The target is a CUB domain-containing protein: MRLSRAFAWPLLCSIATTVKAPFATAPSDCGGHYTDEYGRIFNYAGPKTECVWIIELNPGEIVTVAIPDLKGFACGKEYVEVLDGPPGSESLDRICKAFSTFYYSSSNIITIKYSREPSHPPTFFEIYYFVDAWSTH

Starting antibody Fv, with heavy (HC) and light (LC) chains each numbered sequentially: VH: QITLKESGPTLVKPTQTLTLTCTFSGFSLSNIENNVSWIRQPPGKALEWLASIWVNDLKFYNPSLKSRLTVTKDTSKNQVVLTMTNMDPVDTATYYCARNYFSAIDYWGQGTLVTVSS VL: DIQMTQSPSSLSTSVGDRVTITCRASQDILYALAWYQQKPGKAPKLLIYDADYLQSGVASRFSGSGSGTDFTFTISSLQPEDVATYFCQQYFIDAWTFGQGTKLEIK

Co-folded model of the target and the binder:
Amino acid sequence: MRLSRAFAWPLLCSIATTVKAPFATAPSDCGGHYTDEYGRIFNYAGPKTECVWIIELNPGEIVTVAIPDLKGFACGKEYVEVLDGPPGSESLDRICKAFSTFYYSSSNIITIKYSREPSHPPTFFEIYYFVDAWSTH
Amino acid sequence: QITLKESGPTLVKPTQTLTLTCTFSGFSLSNIENNVSWIRQPPGKALEWLASIWVNDLKFYNPSLKSRLTVTKDTSKNQVVLTMTNMDPVDTATYYCARNYFSAIDYWGQGTLVTVSS
Amino acid sequence: DIQMTQSPSSLSTSVGDRVTITCRASQDILYALAWYQQKPGKAPKLLIYDADYLQSGVASRFSGSGSGTDFTFTISSLQPEDVATYFCQQYFIDAWTFGQGTKLEIK
């Protein structure tokens, strides 16, 4: 039996309870990889026509995605698609219209895609995501 | 119909702890879109955001005040409680609780004036 | 923190006039901005959110525009009941912050 002498740093529980300002980061890039337990994503407003956001929580956690509104979307020219897993997974929905709309993953990963025709300017929208309260039990 | 109402003491002495309760109806904090915030307004001055409480007991505090603030909720009573320690006369203000639809504050309570006097 | 600078601090104009109030953010907040109306002794009322979206039940003479750092609030034709203080608020990141307000009066 080998004894491992490790001086573990004390767990800073007060840091874990030190709460960030409301959604402290909200990237406006064309896609990204998100691992925080919650977040807010704003759509990219630049020249790229397809953006992919991957939300990956800890194994065993479930992702809830909320889309407050897709106001001003041009149906037939742009859409949001929600995939249950990494890119290439089963599509939960493909939408150009939403109001207070929710999606739940079956695993710890959900992917969100935005696509538009090259001639159509990007429409602003936001996505919220949270670790599902039931899955954190 | 969404309503919120603040309750608690209207007079507090310096160094005491203020506890305010927000009682609301017409929405549930079990739903992701509904959040409660505390905002104060000193007489004749700008509004200042204090704290918010979200789904999954997520809590956000104004960094300049975070060491003095605690927000908690009781979903079964439709209540949110704000605690603010070490009160000072500069903390005299009208305190509001409010509903956010996600981030936008769309319903406000009537507010309660809290006076901190030596 | 993101500072919200509002202009003008006060404004006096006539019924029927067009009113313009500006709000500048100290950094890019995209469109995460709201406008509120507050009458003396009352709680604020949301008028505009996401910079240009009119809240349900709000009169169409109110409008908002802008993105990034520069935002404008407009009353197309001032009415007597519009006498109030108006202020903006950012909810993009960090501590949510409010403009100092614009007091609107009728001559």
């Amino acid at each position: 039996m080998r004894l491992s002498r490790a001086f573990a740093w004390p767990l800073l529980c007060s840091i874990a309870t030190t709460v960030k300002a409301p959604f402290a980061t909200a990237p406006s890039d064309c896609g990204g990889h998100y691992t925080d337990e919650y977040g807010r994503i704003f759509n990219y407003a630049g020249p790229k026509t397809e953006c992919v956001w991957i939300i990956e929580l800890n194994p065993g956690e479930i992702v809830t995605v909320a889309i407050p509104d897709l106001k001003g979307f041009a149906c037939g020219k742009e859409y949001v698609e929600v995939l249950d897993g990494p890119p290439g997974s089963e599509s939960l929905d493909r939408i150009c219209k939403a109001f207070s709309t929710f999606y739940y993953s079956s695993s710890n990963i959900i992917t969100i895609k935005y696509s538009r025709e090259p001639s159509h300017p990007p429409t602003f929208f936001e996505i919220y995501y949270f670790v599902d309260a039931w899955s954190t039990h | 119909q969404i309503t919120l109402k603040e309750s608690g003491p209207t007079l507090v002495k310096p160094t005491q702890t203020l506890t305010l309760t927000c009682t609301f109806s017409g929405f549930s904090l079990s739903n992701i879109e509904n959040n409660v915030s505390w905002i104060r307004q000193p007489p004749g001055k700008a509004l200042e955001w204090l704290a918010s409480i979200w789904v999954n007991d997520l809590k956000f505090y104004n960094p300049s005040l975070k060491s003095r603030l605690t927000v908690t909720k009781d979903t079964s009573k439709n209540q949110v409680v704000l605690t603010m320690t070490n009160m000072d006369p500069v903390d005299t203000a009208t305190y509001y609780c409010a509903r956010n639809y996600f981030s936008a504050i769309d319903y406000w309570g009537q507010g309660t004036l809290v006076t901190v006097s030596s | 923190d993101i500072q919200m600078t509002q202009s003008p601090s006060s404004l006096s104009t006539s019924v029927g006039d067009r009113v313009t109030i500006t709000c500048r953010a100290s950094q890019d907040i995209l469109y995460a901005l709201a406008w509120y109306q507050q009458k003396p002794g009352k709680a604020p009322k949301l008028l505009i959110y996401d910079a240009d979206y009119l809240q349900s039940g709000v009169a169409s003479r109110f409008s908002g525009s802008g993105s990034g750092t520069d935002f404008t609030f407009t009353i197309s034709s001032l009415q007597p009941e519009d006498v109030a203080t108006y202020f903006c608020q950012q909810y993009f990141i960090d501590a949510w912050t409010f403009g100092q307000g614009t007091k609107l009066e009728i001559k």

All structures and binding effects here are computed estimates, not measurements.

## Variant 1

HC Ser103→Lys + LC Asp94→Ile was predicted to bind far more weakly than the start. HC Ser103 had hydrogen-bonded to target Arg40 and Tyr128, while LC Asp94 only grazed the surface. The variant could not be placed reliably, but a long, positive lysine probably fitted poorly beside that arginine.

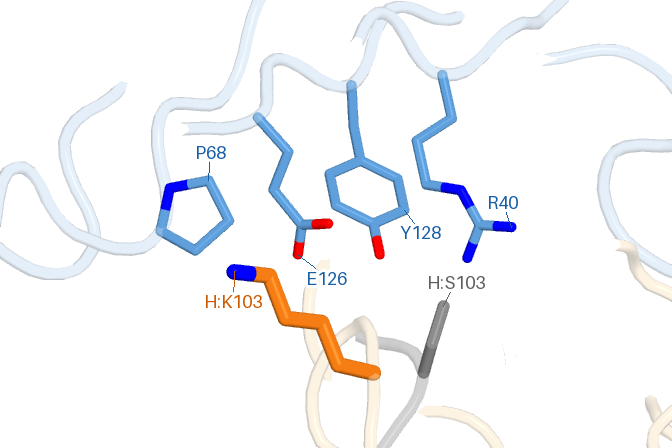
HC Ser103→Lys laid onto the earlier pose, old side chain gray and new orange, with target Arg40, Glu126 and Tyr128 in blue. In every panel, a dashed line is a polar contact in that particular model; some don't hold up in repeat predictions, and the text doesn't count them.

## Variant 2

With HC Val55→Phe + LC Tyr91→Ser, computed binding went up sharply, and this became the working design. The valine had lacked a steady partner, whereas the phenylalanine packed against target Phe130. LC Ser91 kept the backbone hydrogen bond to target Arg40, which needs no ring, and LC Tyr49 and Tyr53 gained hydrogen bonds to target Lys71. The added aromatic packing plausibly helped, though neither substitution was tested alone.

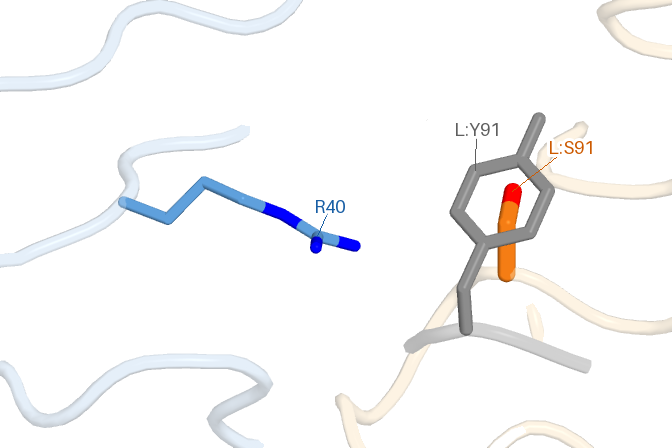
LC Tyr91→Ser beside target Arg40.

## Variant 3

The modelled interaction got much weaker with LC Asp28→Leu + LC Asp50→Leu. Neither leucine held a steady contact, whereas LC Asp50 had rested against target Phe124. The binder shifted, and LC Tyr49 lost its hydrogen bond to target Lys71, suggesting that leucine suited this partly charged patch poorly.

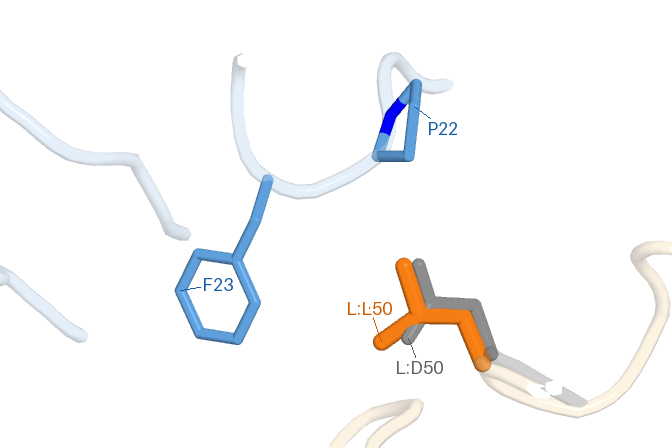
LC Asp50→Leu, with the old binder laid onto the new pose, and target Pro22 and Phe23.

## Variant 4

HC Phe102→Met + LC Ile93→Tyr had a strongly negative predicted effect. The phenylalanine had lain across target Ala66, Pro68 and Tyr128; in a shifted pose, methionine met Pro68 and Glu126. LC Tyr93 gained a backbone hydrogen bond to target Arg40, but a flexible methionine was probably a poor replacement for the flat ring.

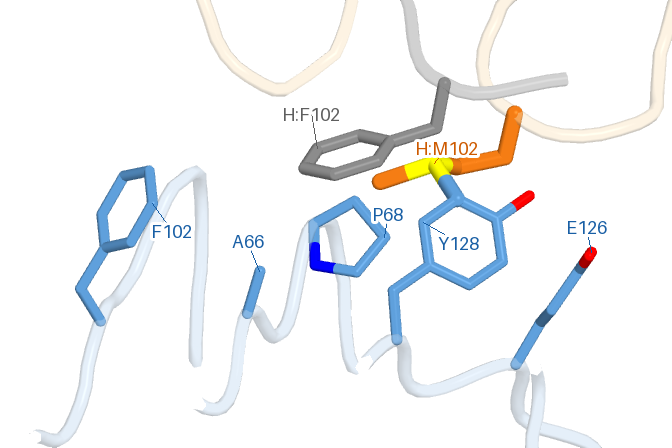
HC Phe102→Met with target Ala66, Pro68, Glu126 and Tyr128.

## Variant 5

HC Phe102→Met + LC Tyr31→Thr was predicted to impair binding severely. It removed the HC ring on target Ala66, Pro68 and Tyr128 and the LC ring on target Phe124. No dependable pose emerged, but methionine's presence in another large loss pointed toward HC position 102.

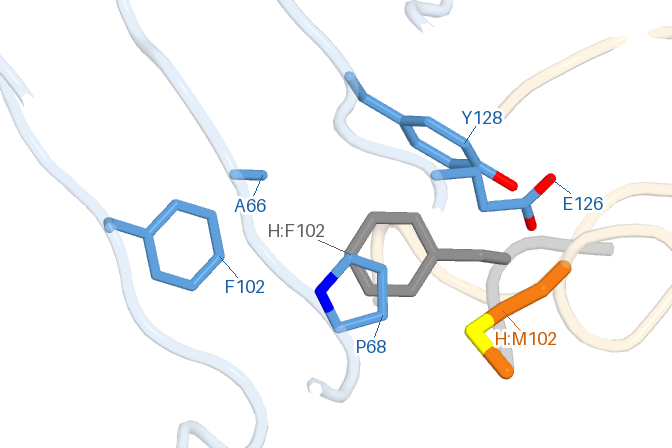
HC Phe102→Met near target Ala66, Pro68 and Tyr128.

## Variant 6

LC Tyr31→Glu + LC Trp96→Tyr was predicted to bind more tightly, and both substitutions entered the working design. Glutamate still lay against target Phe124, so that contact did not require a ring. LC position 96 had no steady contact before or after. Target Lys71 exchanged its hydrogen bond with LC Tyr49 for a salt bridge with LC Asp50, so the benefit may have been indirect.

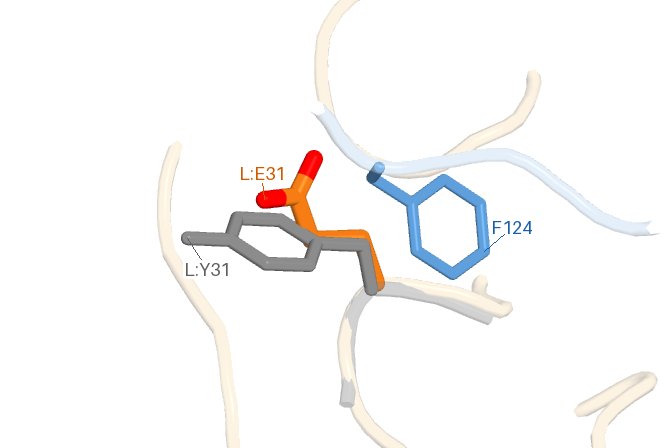
LC Tyr31→Glu beside target Phe124.

## Variant 7

Computed binding stayed about level with HC Glu33→Asp + LC Ile93→Glu, and neither was kept. The shorter aspartate hydrogen-bonded to target Ser100 and packed against target Phe102, while LC position 93 still only brushed target Arg40. Contacts with target Phe23 were lost elsewhere, perhaps cancelling the gain.

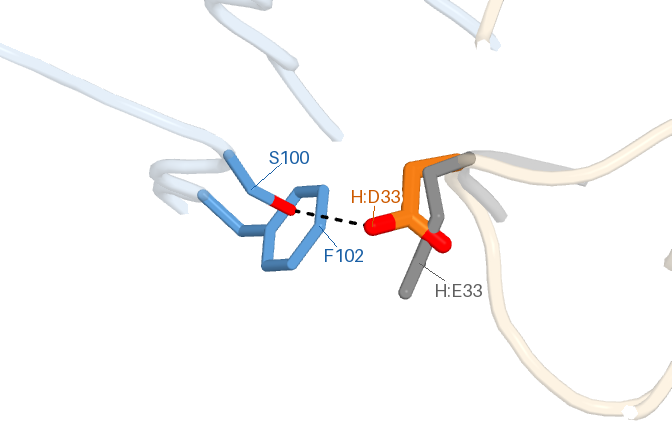
HC Glu33→Asp with target Ser100 and Phe102.

## Variant 8

HC Tyr101→Gly + LC Leu30→Phe sent computed binding steeply down. The tyrosine had covered target Pro68, Phe99 and Ser100 and hydrogen-bonded to the backbone there, and the leucine had touched target Phe42 and Phe124. The new pose was too uncertain to read, but glycine would remove the tyrosine's packing and could loosen the loop.

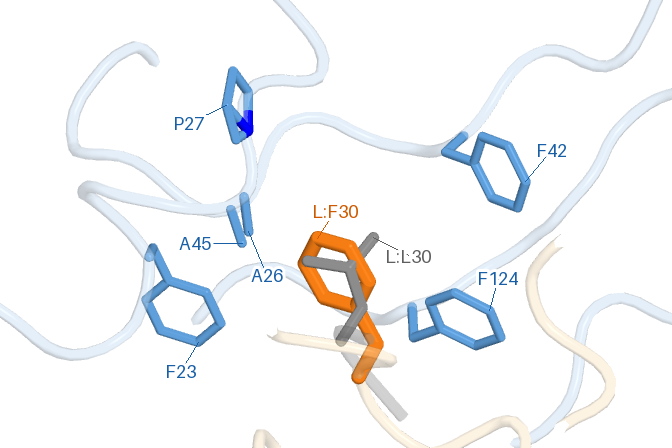
LC Leu30→Phe with target Pro27, Phe42 and Phe124.

## Variant 9

For LC Leu30→Trp + LC Tyr49→Asn, the predicted effect was roughly neutral, leaving the working design unchanged. Tryptophan gave up target Phe42 but spread over Asn43 to Ala45 and Pro122 to Phe124. Asparagine lost the tyrosine's contact with target Lys71, which may have offset the broader packing.

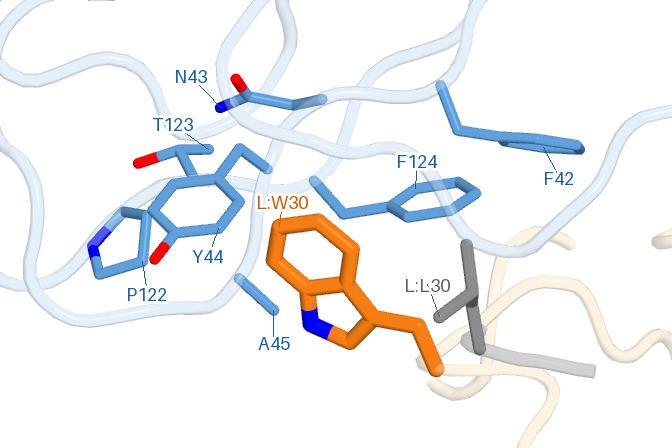
LC Leu30→Trp with target Phe42 to Ala45 and Pro122 to Phe124.

## Variant 10

HC Asn56→Tyr + LC Asp94→Trp weakened the modelled interaction. Tyrosine added packing and backbone hydrogen bonds along target Phe130 to Ala133, and tryptophan lay against target Phe23, Arg40 and Tyr128. However, the aspartate's hydrogen bond to the target Phe23 backbone disappeared, and HC Phe55 left target Phe130. The larger rings may have displaced better contacts than they made.

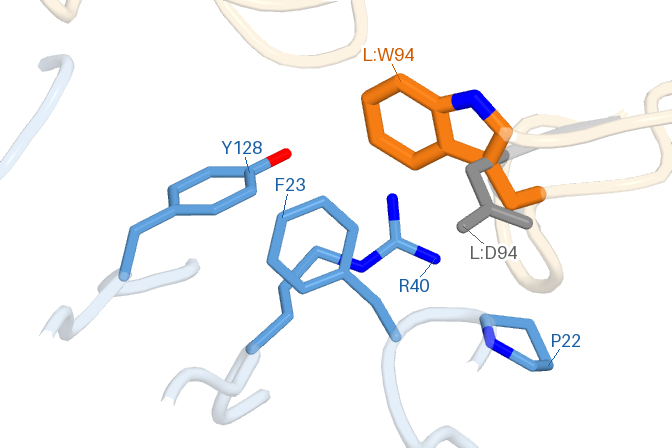
LC Asp94→Trp with target Phe23, Arg40 and Tyr128.

## Variant 11

HC Ala104→Arg + LC Asp94→Arg was predicted to improve binding and became the working design. Where alanine had made no steady contact, HC Arg104 formed a salt bridge with target Asp69. LC position 94 traded target Pro22 and Phe23 for packing against Arg40. The salt bridge is a likely, though not isolated, contributor, and the gain came despite like charges nearby at target Lys71 and Arg40.

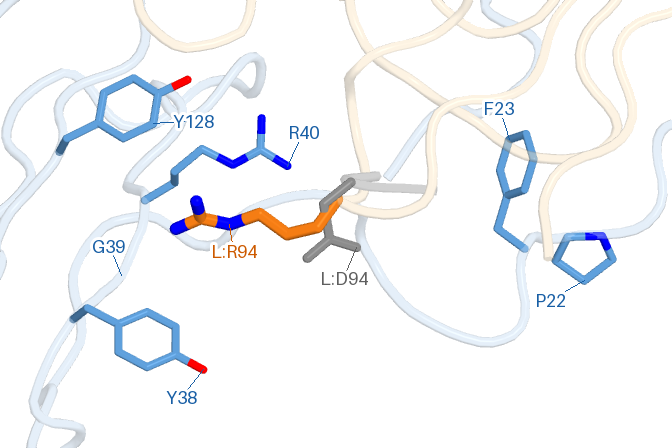
LC Asp94→Arg with target Pro22, Phe23 and Arg40.

## Variant 12

With LC Asp28→Thr + LC Tyr53→Val, the antibody was predicted to bind much more weakly. Threonine lost the aspartate's contact with target Pro27. Valine still touched target Lys71, but that lysine lost its LC Asp50 salt bridge and LC Tyr49 packing. The LC Tyr53 ring may have helped hold it in place.

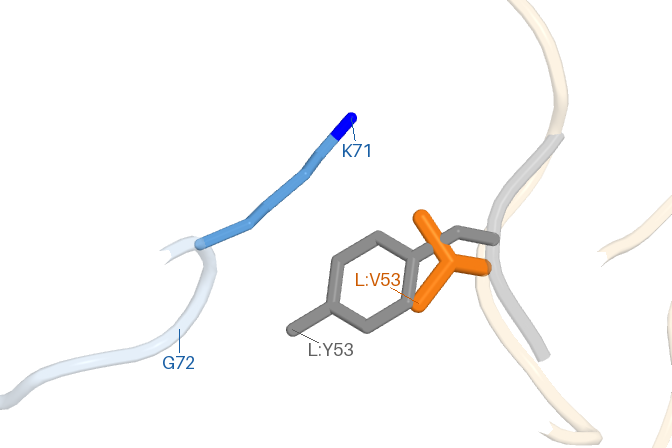
LC Tyr53→Val beside target Lys71 and Gly72.

## Variant 13

The predicted effect of HC Tyr101→Ser + LC Asp50→Asn was strongly negative. Serine kept none of the tyrosine's contacts, and neutral asparagine retained target Phe124 but not the Lys71 salt bridge. The bridge from HC Arg104 to target Asp69 also broke, suggesting that the contacts along this target loop depended on one another.

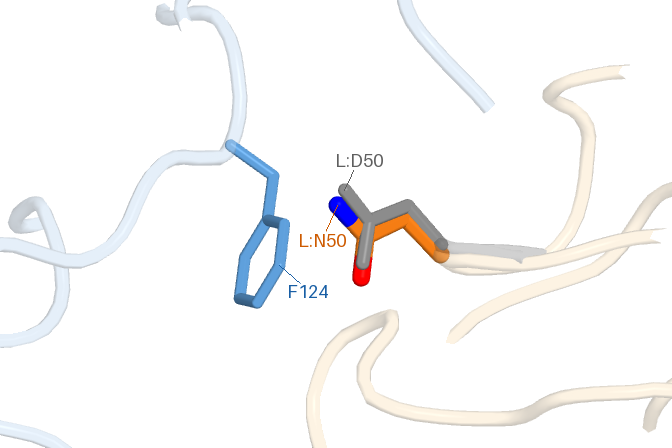
LC Asp50→Asn near target Phe124, with the old binder laid onto the new pose.

## Variant 14

HC Tyr101→Leu + LC Asp50→Tyr made the modelled interaction far weaker. Leucine found no steady contact, so hydrophobicity alone seemed insufficient there. LC Tyr50 hydrogen-bonded to target Glu126 but gave up the Lys71 salt bridge. The binder also moved, costing HC Ser103 hydrogen bonds and pulling HC Trp54 off target Phe130.

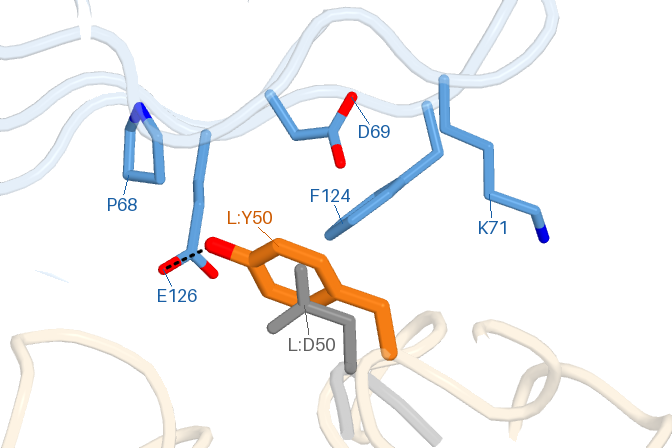
LC Asp50→Tyr with target Asp69, Lys71, Phe124 and Glu126.

## What the predictions favored

Variant 11 ranked best and was predicted to bind far more tightly than the start. It carried HC Val55→Phe + HC Ala104→Arg + LC Tyr31→Glu + LC Tyr91→Ser + LC Asp94→Arg + LC Trp96→Tyr.

Its sequence: VH: QITLKESGPTLVKPTQTLTLTCTFSGFSLSNIENNVSWIRQPPGKALEWLASIWFNDLKFYNPSLKSRLTVTKDTSKNQVVLTMTNMDPVDTATYYCARNYFSRIDYWGQGTLVTVSS VL: DIQMTQSPSSLSTSVGDRVTITCRASQDILEALAWYQQKPGKAPKLLIYDADYLQSGVASRFSGSGSGTDFTFTISSLQPEDVATYFCQQSFIRAYTFGQGTKLEIK

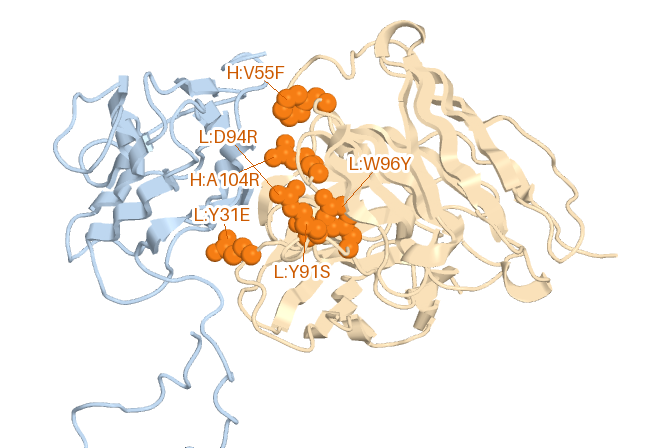
The final complex, target pale blue and binder pale orange, with side chains that differ from the start as orange spheres.

Because substitutions came in pairs, the preference at each position is an inference. The predictions favored aromatic side chains over the target's strands and adjoining loops: HC Trp54 and Phe55 around target Phe130, HC Phe102 across target Ala66, Pro68 and Tyr128, and HC Tyr101 both packing and hydrogen-bonding at target Pro68 and Ser100. Hydrophobic LC Leu30 and Phe92 covered target Pro27 and Phe42, while the backbone at LC positions 91 and 92 held target Arg40.

They also favored a small, polar HC Ser103 beside target Glu126 and Tyr128, and complementary charges along the nearby loop: HC Arg104 for target Asp69, and LC Asp50, supported by LC Tyr53, for target Lys71. The changes to avoid were those that accompanied large predicted losses, chiefly replacing HC Tyr101, HC Phe102 or LC Asp50, shrinking LC Tyr53, or putting lysine at HC position 103.